A binder for this site on an acyl-CoA dehydrogenase family protein from Burkholderiaceae faced a mixed chemical problem. The surface set aliphatic and aromatic side chains among arginines and acidic residues, so nonpolar patches had to be covered without stranding charged groups away from water or a partner. All structures and binding outcomes described here were computed, not measured.

Target sequence: MNLADDPKLATLTRTSNAIANPLMLDDVIAEIAARRDEFDQLSHVPRDMIATMKRARIFRASTPKCFGGDALAPADFLRVLERIAVADGSTAWVAAFGSANVYLAALPVETQREIYANGPDQVFAGGLYPIQPAAAAAGGWTVSGQWHFASGCKGADWIGVGIGGAPAGSDSPNAGKPLTAVFRAEEVEIVDNWDVVGMQGTGSHDLRLKDKFVADSWTFMRGSSA

Starting design, a 92-residue minibinder: GDDDFDDILDMIEGLDDDDDDTADVLVILFRILVDDVEEKQRNNRELLELDSDPDRHSRFIYPNDDEQFDEMFEKLEKLFMAIVEKFRRRRR

Predicted starting complex, target first:
């Protein structure tokens, strides 16, 4: 008997889909294992799999409770990643770096509220290197460049890129230190150039931007708290 | 610690082009990171338990988890760069 065809289980499943279902993680891990060759052929984890991972609470695991997340302690979060890695290393890589709180917690709290306004399951991808120069503009920066190794970028909601901040010796708090500039994923061009042996499913494609403005409140220095 | 992470980097130098070897390295890395984080949390709890000031429990409720996450992801990024550089040279 298919569990979806059992009237009692079908009713419970529909009710539970609005609330996290603990059995969902085991099912998602099994699906990842079954589809890992597909991810390798696509050179990324496709968005339907990302959506399924969101429903299994993978991307809200590290999100603070004030934004509707589970706020797992670091060790518990790492154990979720370990379980995924047993099924597929590339998908675990995407889940690790795609967990938005890991990077975006350094943004101002008001920016974080805007990020999580649509829910706790926000997915991040970072093309942090090479650091690209950016032109200072009123209240922010004008960003152009191409960045490498943006794991999970095809499934991301938010994309970060590494830019040069204020020059060394200036009065700026980030003088001589790079920034990460954060954009909505649809603002960033993805260059389909991830064609490697091993780790194909990470989808670590290049990112490209031309003359895109980012406000200071959407930039952070890595290793900083907001 | 750091010696365990250097051992992982040495394992990367010995990897073949097989995806399964990369998965094994990632599982080992996550296990080492879990052990490191749990040790740091135990040490913090021991220090807090020696402090009998009842108003100090708020420090225990909100450990500096952001530093632990930052350290964790710095190590992951370093490992990622090592893996990518190894496999980039072996593109088909």
């Amino acid at each position: 008997m298919n569990l979806a065809d059992d009237p009692k289980l079908a009713t419970l499943t529909r009710t539970s889909n609005a609330i996290a279902n603990p059995l969902m993680l085991d099912d998602v891990i099994a699906e990842i294992a079954a589809r890992r060759d597909e991810f390798d052929q696509l050179s990324h984890v496709p968005r339907d799999m990302i959506a399924t991972m969101k429903r299994a609470r993978i991307f809200r695991a590290s999100t603070p409770k004030c934004f509707g997340g589970d706020a797992l302690a670091p060790a518990d979060f790492l154990r979720v990643l370990e379980r995924i890695a047993v099924a597929d290393g590339s998908t675990a890589w995407v889940a690790a770096f795609g967990s938005a709180n890991v990077y975006l917690a350094a943004l101002p709290v008001e920016t974080q509220r805007e990020i999580y306004a649509n829910g706790p399951d926000q997915v991040f991808a970072g093309g942090l290197y090479p650091i690209q120069p950016a032109a200072a503009a009123a209240g922010g920066w004008t960003v152009s460049g191409q960045w490498h190794f943006a794991s999970g970028c095809k499934g991301a909601d938010w994309i970060g890129v590494g830019i040069g901040g204020a020059p060394a010796g200036s009065d700026s708090p980030n003088a001589g230190k790079p920034l990460t500039a954060v954009f909505r994923a649809e603002e960033v061009e993805i260059v389909d150039n991830w064609d490697v042996v091993g780790m194909q499913g990470t989808g670590s494609h290049d990112l490209r931007l031309k003359d895109k403005f980012v406000a200071d409140s959407w930039t952070f220095m890595r290793g900083s708290s907001a | 610690g750091d010696d365990d992470f250097d051992d992982i980097l040495d394992m990367i130098e010995g990897l073949d082009d097989d995806d399964d070897d990369t998965a094994d390295v990632l599982v080992i890395l996550f296990r080492i990171l879990v052990d490191d984080v749990e040790e740091k949390q135990r040490n913090n709890r021991e220090l807090l338990e020696l402090d009998s000031d009842p108003d100090r429990h708020s420090r225990f409720i909100y450990p500096n988890d952001d530093e632990q996450f930052d350290e964790m992801f710095e190590k992951l990024e370093k490992l990622f760069m090592a893996i990518v550089e190894k496999f980039r040279r072996r593109r088909r």

The starting design, which served as the first lead, met the target mainly through its second and third helices.

## Mutant 1: positions 33 and 38

L33→Y/E38→D scored below the starting design. In the binder's second helix, L33 had grazed target L78, while E38 had rested against target A75 and formed a salt bridge with R79. The mutant gave no reliable pose. Tyrosine's bulk or aspartate's shorter reach could have been responsible.

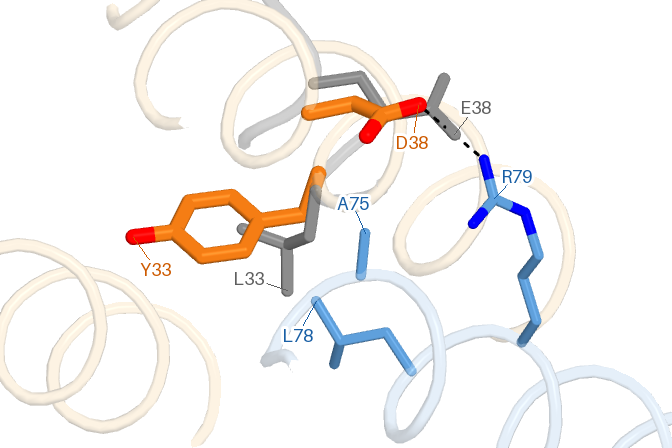
Binder edits L33→Y/E38→D near target A75, L78 and R79, with old side chains gray, new ones orange and target residues blue. Only one of the repeated predictions is pictured each time, with dashes for its possible hydrogen bonds; the text goes by what most predictions agree on, which may be fewer bonds.

## Mutant 2: position 87

F87→W scored level with the current lead and was not kept. In the third helix, phenylalanine had packed against target V197, whereas tryptophan only skimmed V197, G198 and M199. The larger ring apparently found no snugger fit on this loop.

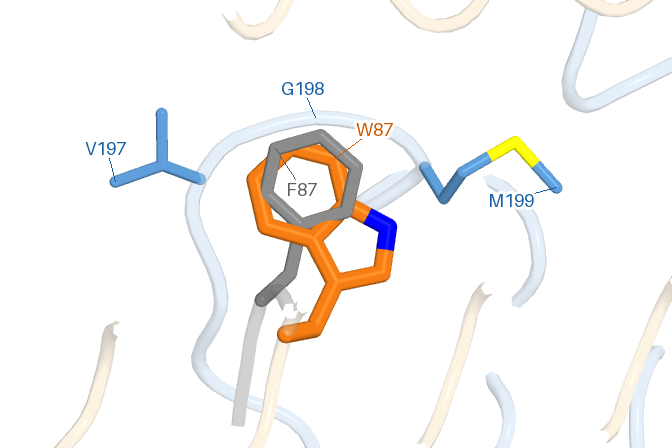
Binder F87→W beside target V197, G198 and M199.

## Mutant 3: position 19

D19→F left predicted binding about the same, so the lead stayed. The second-helix aspartate had sat near target D40, a potentially repulsive pairing. Phenylalanine removed that charge and touched target G198, but binder V84 lost contact with target W194, perhaps offsetting any benefit.

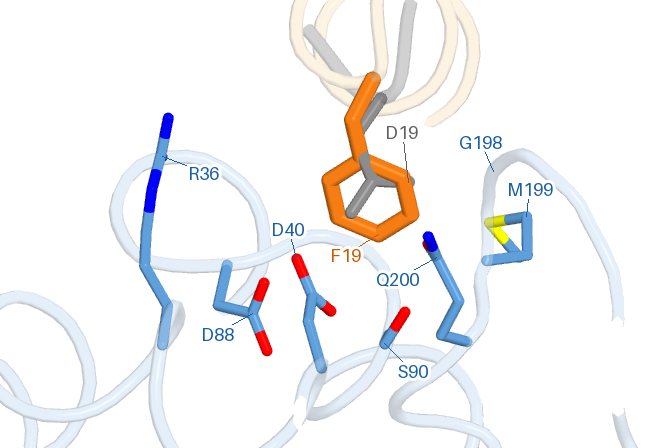
Binder D19→F with target R36, D40, G198 and M199 among the residues drawn.

## Mutant 4: position 65

D65→L scored about the same as the current lead and was not carried forward. The third-helix aspartate had no consistent partner, while leucine reached target P74. One more nonpolar contact evidently counted for little here.

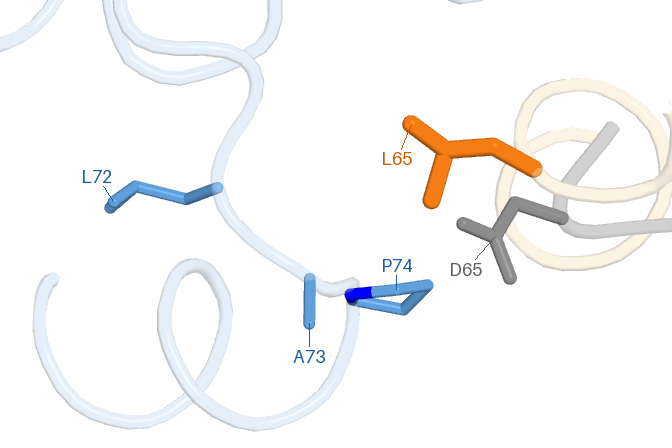
Binder D65→L near target L72, A73 and P74.

## Mutant 5: positions 20 and 73

D20→Y/F73→W was expected to be a weaker binder than the current lead. Binder D20 had formed a salt bridge with target R36, and binder F73 had lain against target F97 and V102. No dependable pose emerged, leaving both the lost charge pair and crowding by tryptophan as possible causes.

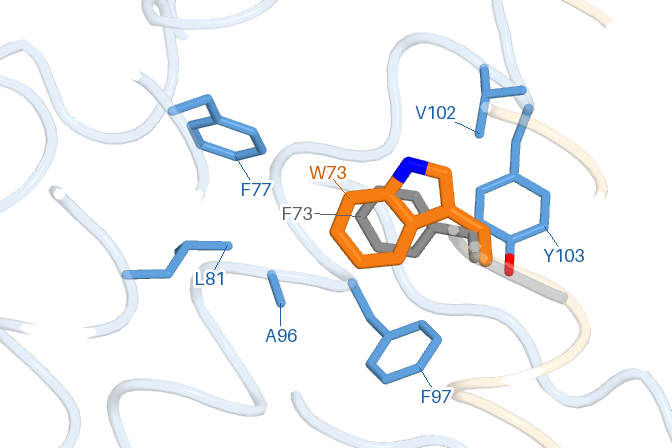
Binder F73→W among target F77, F97, V102 and Y103.

## Mutant 6: positions 22 and 69

T22→I/F69→Y scored far above the starting design and became the current lead. In the second helix, isoleucine kept threonine's contact with target M199 while offering a more hydrophobic surface. In the third, phenylalanine had touched only target P74. Tyrosine packed against target S62, A73, P74 and F77 and hydrogen-bonded to the L72 backbone.

Binder loop residues R59 and F60 also gained contacts, while binder M81, V84 and F87 lost some. A ring anchored by its hydroxyl offered a plausible explanation for the gain, but neither edit was tested alone.

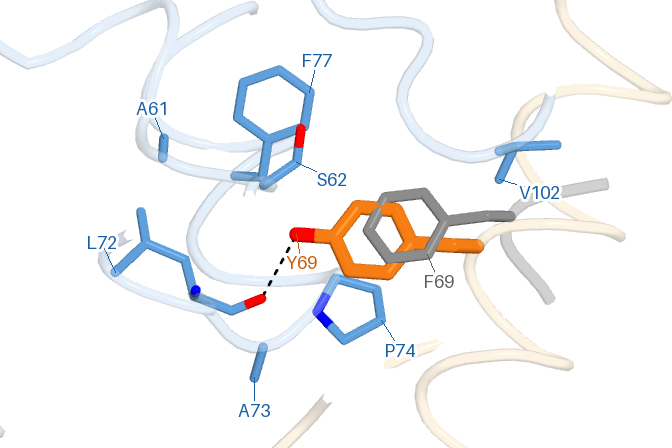
Binder F69→Y with target S62, L72, A73, P74 and F77.

## Mutant 7: position 91

R91→K scored on a par with the current lead, which was retained. Near the binder's C-terminus, arginine had touched target F149 and W194, hydrogen-bonded to N193 and formed a salt bridge with D206. Lysine merely brushed target D195 and V196, suggesting that arginine's network had contributed little.

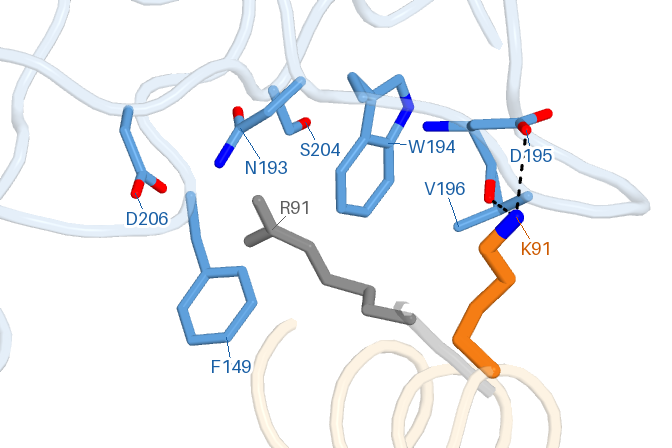
Binder R91→K near target F149, N193, W194, D195, V196 and D206.

## Mutant 8: positions 33 and 68

L33→I/Q68→S was expected to be a much weaker binder. Binder L33 had packed against target L78, and third-helix Q68 against target P74. The mutant could not be placed with confidence. Isoleucine's branching near the backbone or serine's small size might have disturbed the packing, and both residues are less favorable in helices than those they replaced.

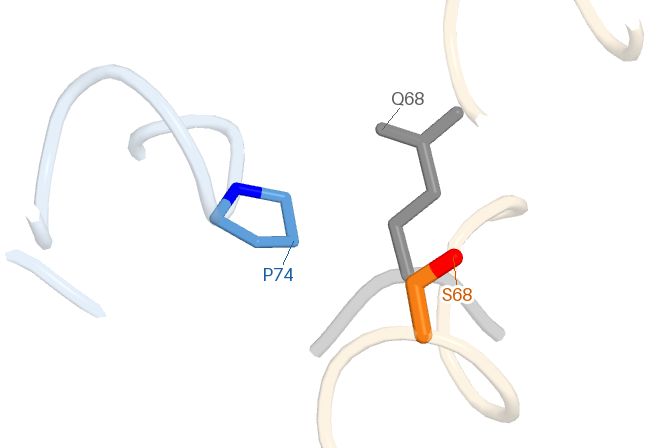
Binder Q68→S beside target P74.

## Mutant 9: positions 34 and 60

V34→I/F60→M made no appreciable difference to predicted binding and was set aside. In the second helix, isoleucine met target L78 and R79 just as valine had. In the binder's loop, methionine lost phenylalanine's contacts with target S62 and A71. Either those contacts mattered little or gains elsewhere compensated.

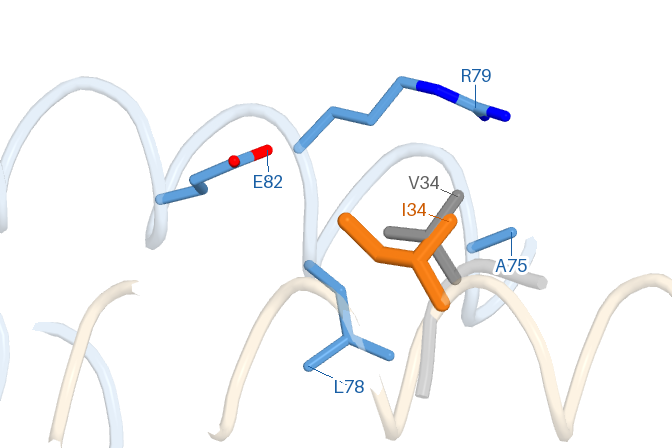
Binder V34→I near target A75, L78, R79 and E82.

## Mutant 10: positions 26 and 76

L26→G/L76→Q scored far below the current lead. Binder L26 had covered target G89 and W93, and binder L76 had met target F97. No trustworthy pose remained. Glycine removed a side chain and could have loosened the second helix, while glutamine put a polar amide where the third helix faced an aromatic ring. Either could have hurt.

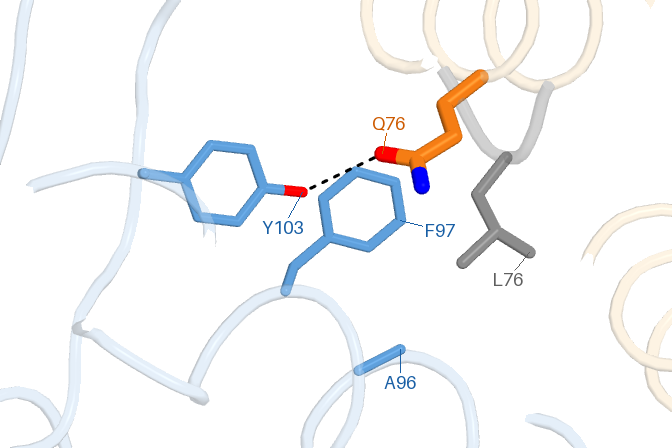
Binder L76→Q near target A96, F97 and Y103.

## Mutant 11: position 26

L26→T was expected to be a stronger binder and became the current lead. Threonine kept leucine's contacts with target G89 and W93. Elsewhere, binder F73 gained target F77, binder L76 gained target W93, and binder D19 no longer sat close to target D40. A compact side chain may have let the helices settle better against the target.

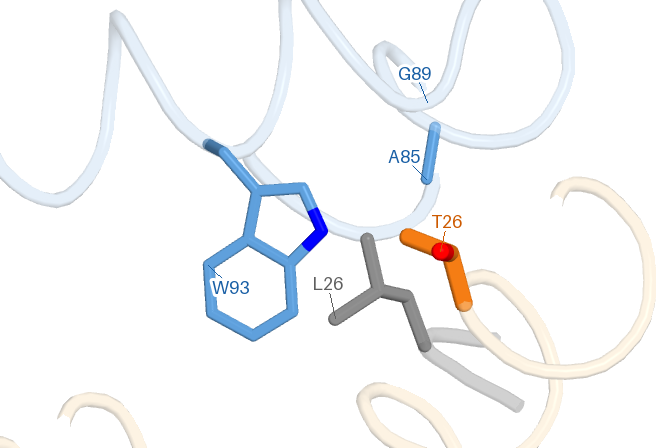
Binder L26→T facing target A85, G89 and W93.

## Mutant 12: positions 62 and 69

Y62→L/Y69→H scored below the current lead. Binder loop position 62 had no stable target contact with either residue. Binder Y69 had touched target S62, A73, P74, F77 and V102 and hydrogen-bonded to the L72 backbone, but histidine retained only P74. Its shorter, more polar side chain was the likelier cause, although an indirect effect of the loop edit remained possible.

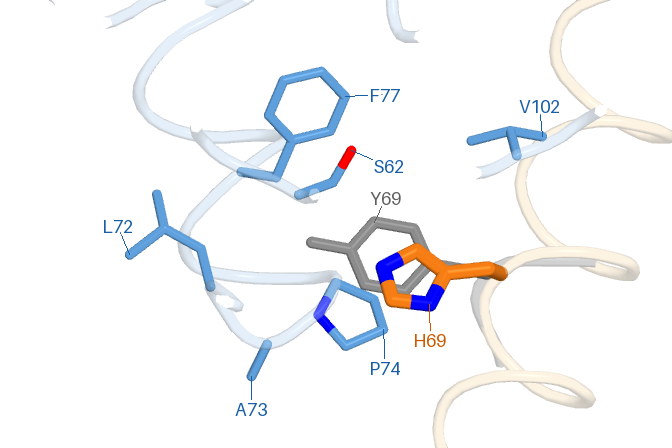
Binder Y69→H with target S62, L72, A73, P74, F77 and V102.

## Mutant 13: position 73

F73→Q scored much like the current lead and was not adopted. The third-helix phenylalanine had contacted target F77, A96, F97, V102 and Y103. Glutamine kept the last two and hydrogen-bonded to Y103, which may have compensated for the lost nonpolar packing.

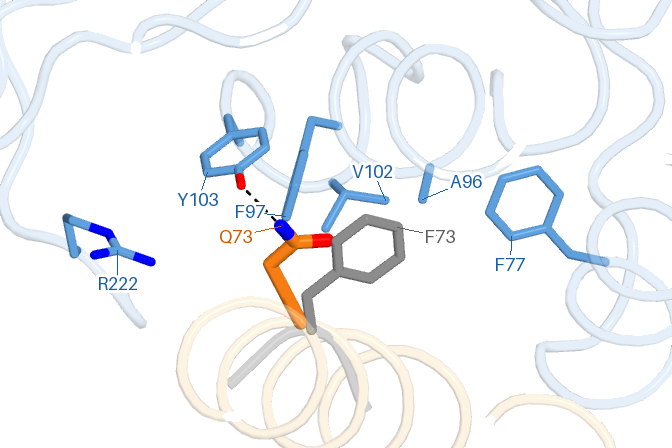
Binder F73→Q among target F77, A96, F97, V102 and Y103.

## Mutant 14: positions 38 and 76

E38→A/L76→A was expected to be a far weaker binder, and its pose was uncertain. Binder E38 had touched target A75 and paired with R79, while binder L76 had packed against target W93. Alanine could supply neither the charge nor the bulk. Both positions had appeared in earlier low-scoring pairs, but neither was edited alone.

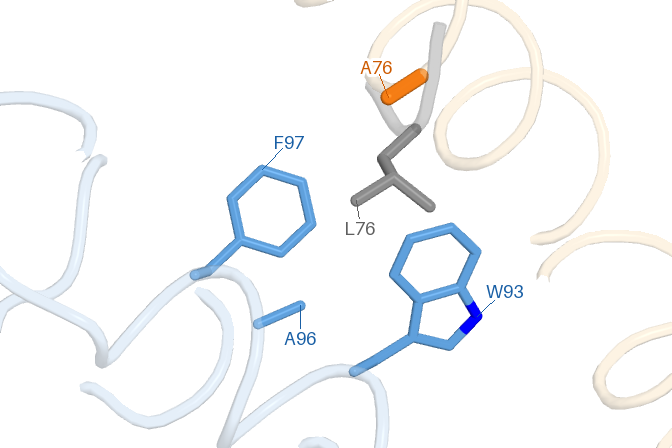
Binder L76→A near target W93, A96 and F97.

## Mutant 15: positions 19 and 91

D19→Q/R91→K scored above the current lead and replaced it. Aspartate had only grazed target V197 and G198, whereas glutamine lay against target R36 and hydrogen-bonded to D37 and D40. Binder D20 also regained its salt bridge with target R36. Lysine reproduced arginine's contacts in this lead, packing along target D195 to V197 with a salt bridge and a backbone hydrogen bond to D195.

Since R91→K alone had been neutral on an earlier lead, glutamine was the more probable source of the gain. Its amide could donate hydrogen bonds to acidic groups, which phenylalanine in mutant 3 could not.

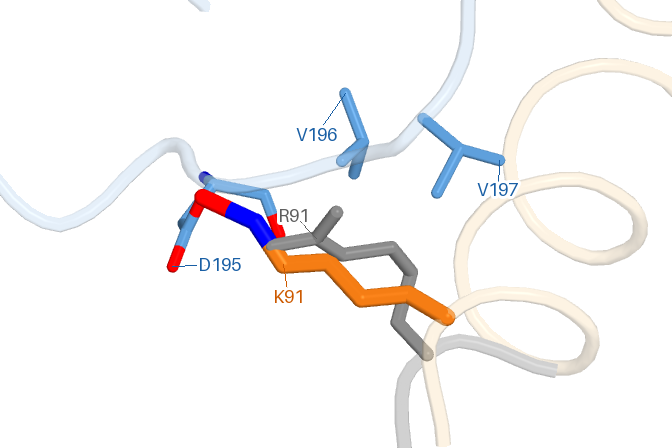
Binder R91→K beside target D195, V196 and V197.

## Mutant 16: position 41

Q41→W scored far below the current lead. The second-helix glutamine had lightly touched target A73, P74 and A75, and tryptophan found no lasting contact. Farther away, binder Q19 lost target R36 and D37, and binder I22 lost target M199. The bulky ring may have shifted the whole helix, though the local contacts did not explain so large a drop.

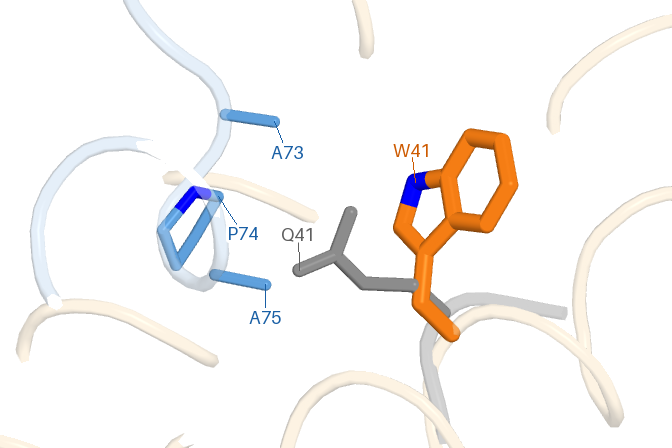
Binder Q41→W near target A73, P74 and A75.

## Mutant 17: positions 65 and 88

D65→Y/R88→Q was expected to be a much weaker binder. In the third helix, tyrosine added target A73 to aspartate's contact with P74, while glutamine met target V196 in place of arginine's partner, F149. Binder Q19 again lost target R36 and D37. Arginine's long, cationic side chain may have suited the F149 ring, but tyrosine's bulk could also have displaced the binder.

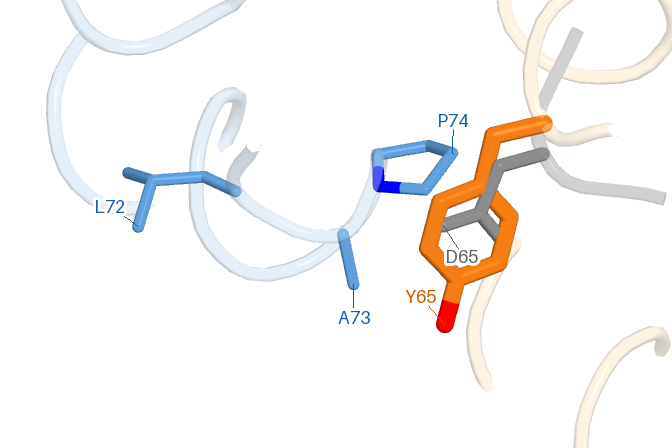
Binder D65→Y near target L72, A73 and P74.

## Mutant 18: position 83

I83→L scored about even with the current lead and was not kept. Both isomers packed against target W93 and M199 from the third helix, suggesting that either branching pattern fitted. Binder K91 lost its salt bridge with target D195, while binder R92 gained one.

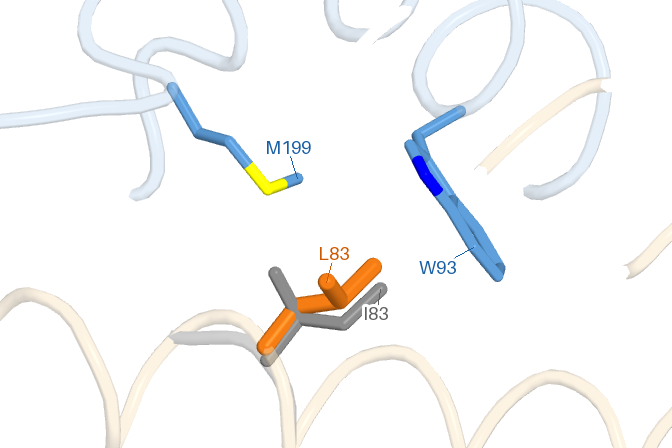
Binder I83→L against target W93 and M199.

## The final design

Mutant 15 was the best design overall and scored far above the start, with a confidently predicted interface. It carried D19→Q/T22→I/L26→T/F69→Y/R91→K.

Final sequence: GDDDFDDILDMIEGLDDDQDDIADVTVILFRILVDDVEEKQRNNRELLELDSDPDRHSRFIYPNDDEQYDEMFEKLEKLFMAIVEKFRRRKR

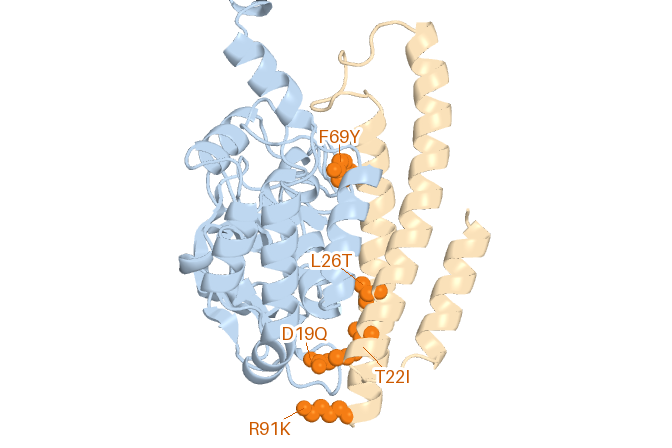
The whole final complex, with the target pale blue, the binder pale orange and side chains that differ from the start as orange spheres.

The predictions favored a nonpolar core spread over two binder helices. Binder V27, F30, L33, V34 and V37 covered the target helix from P74 to V86, while binder F73, L76, F80 and I83 faced the aromatic patch around target W93 and F97. Compact threonine was preferred over leucine at binder position 26, opposite target G89. The best design also had isoleucine at 22 against target M199, and tyrosine at 69, combining ring packing with a hydrogen bond to the target L72 backbone.

Around that core, the favored design matched polar partners: binder Q19 with target D37 and D40, and binder D20, R31, E38, E77 and K91 with target R36, E82, R79, R222 and D195, respectively. Binder positions 34, 73, 83, 87 and 91 tolerated the substitutions seen in the level-scoring mutants, and extra hydrophobic surface at 19 or 65 brought no gain by itself.

The clearest thing to avoid was tryptophan at binder position 41. Paired edits also argued, less certainly, against replacing binder L33 or R88, shortening E38, putting glycine at 26 or histidine at 69, and making position 76 small or polar.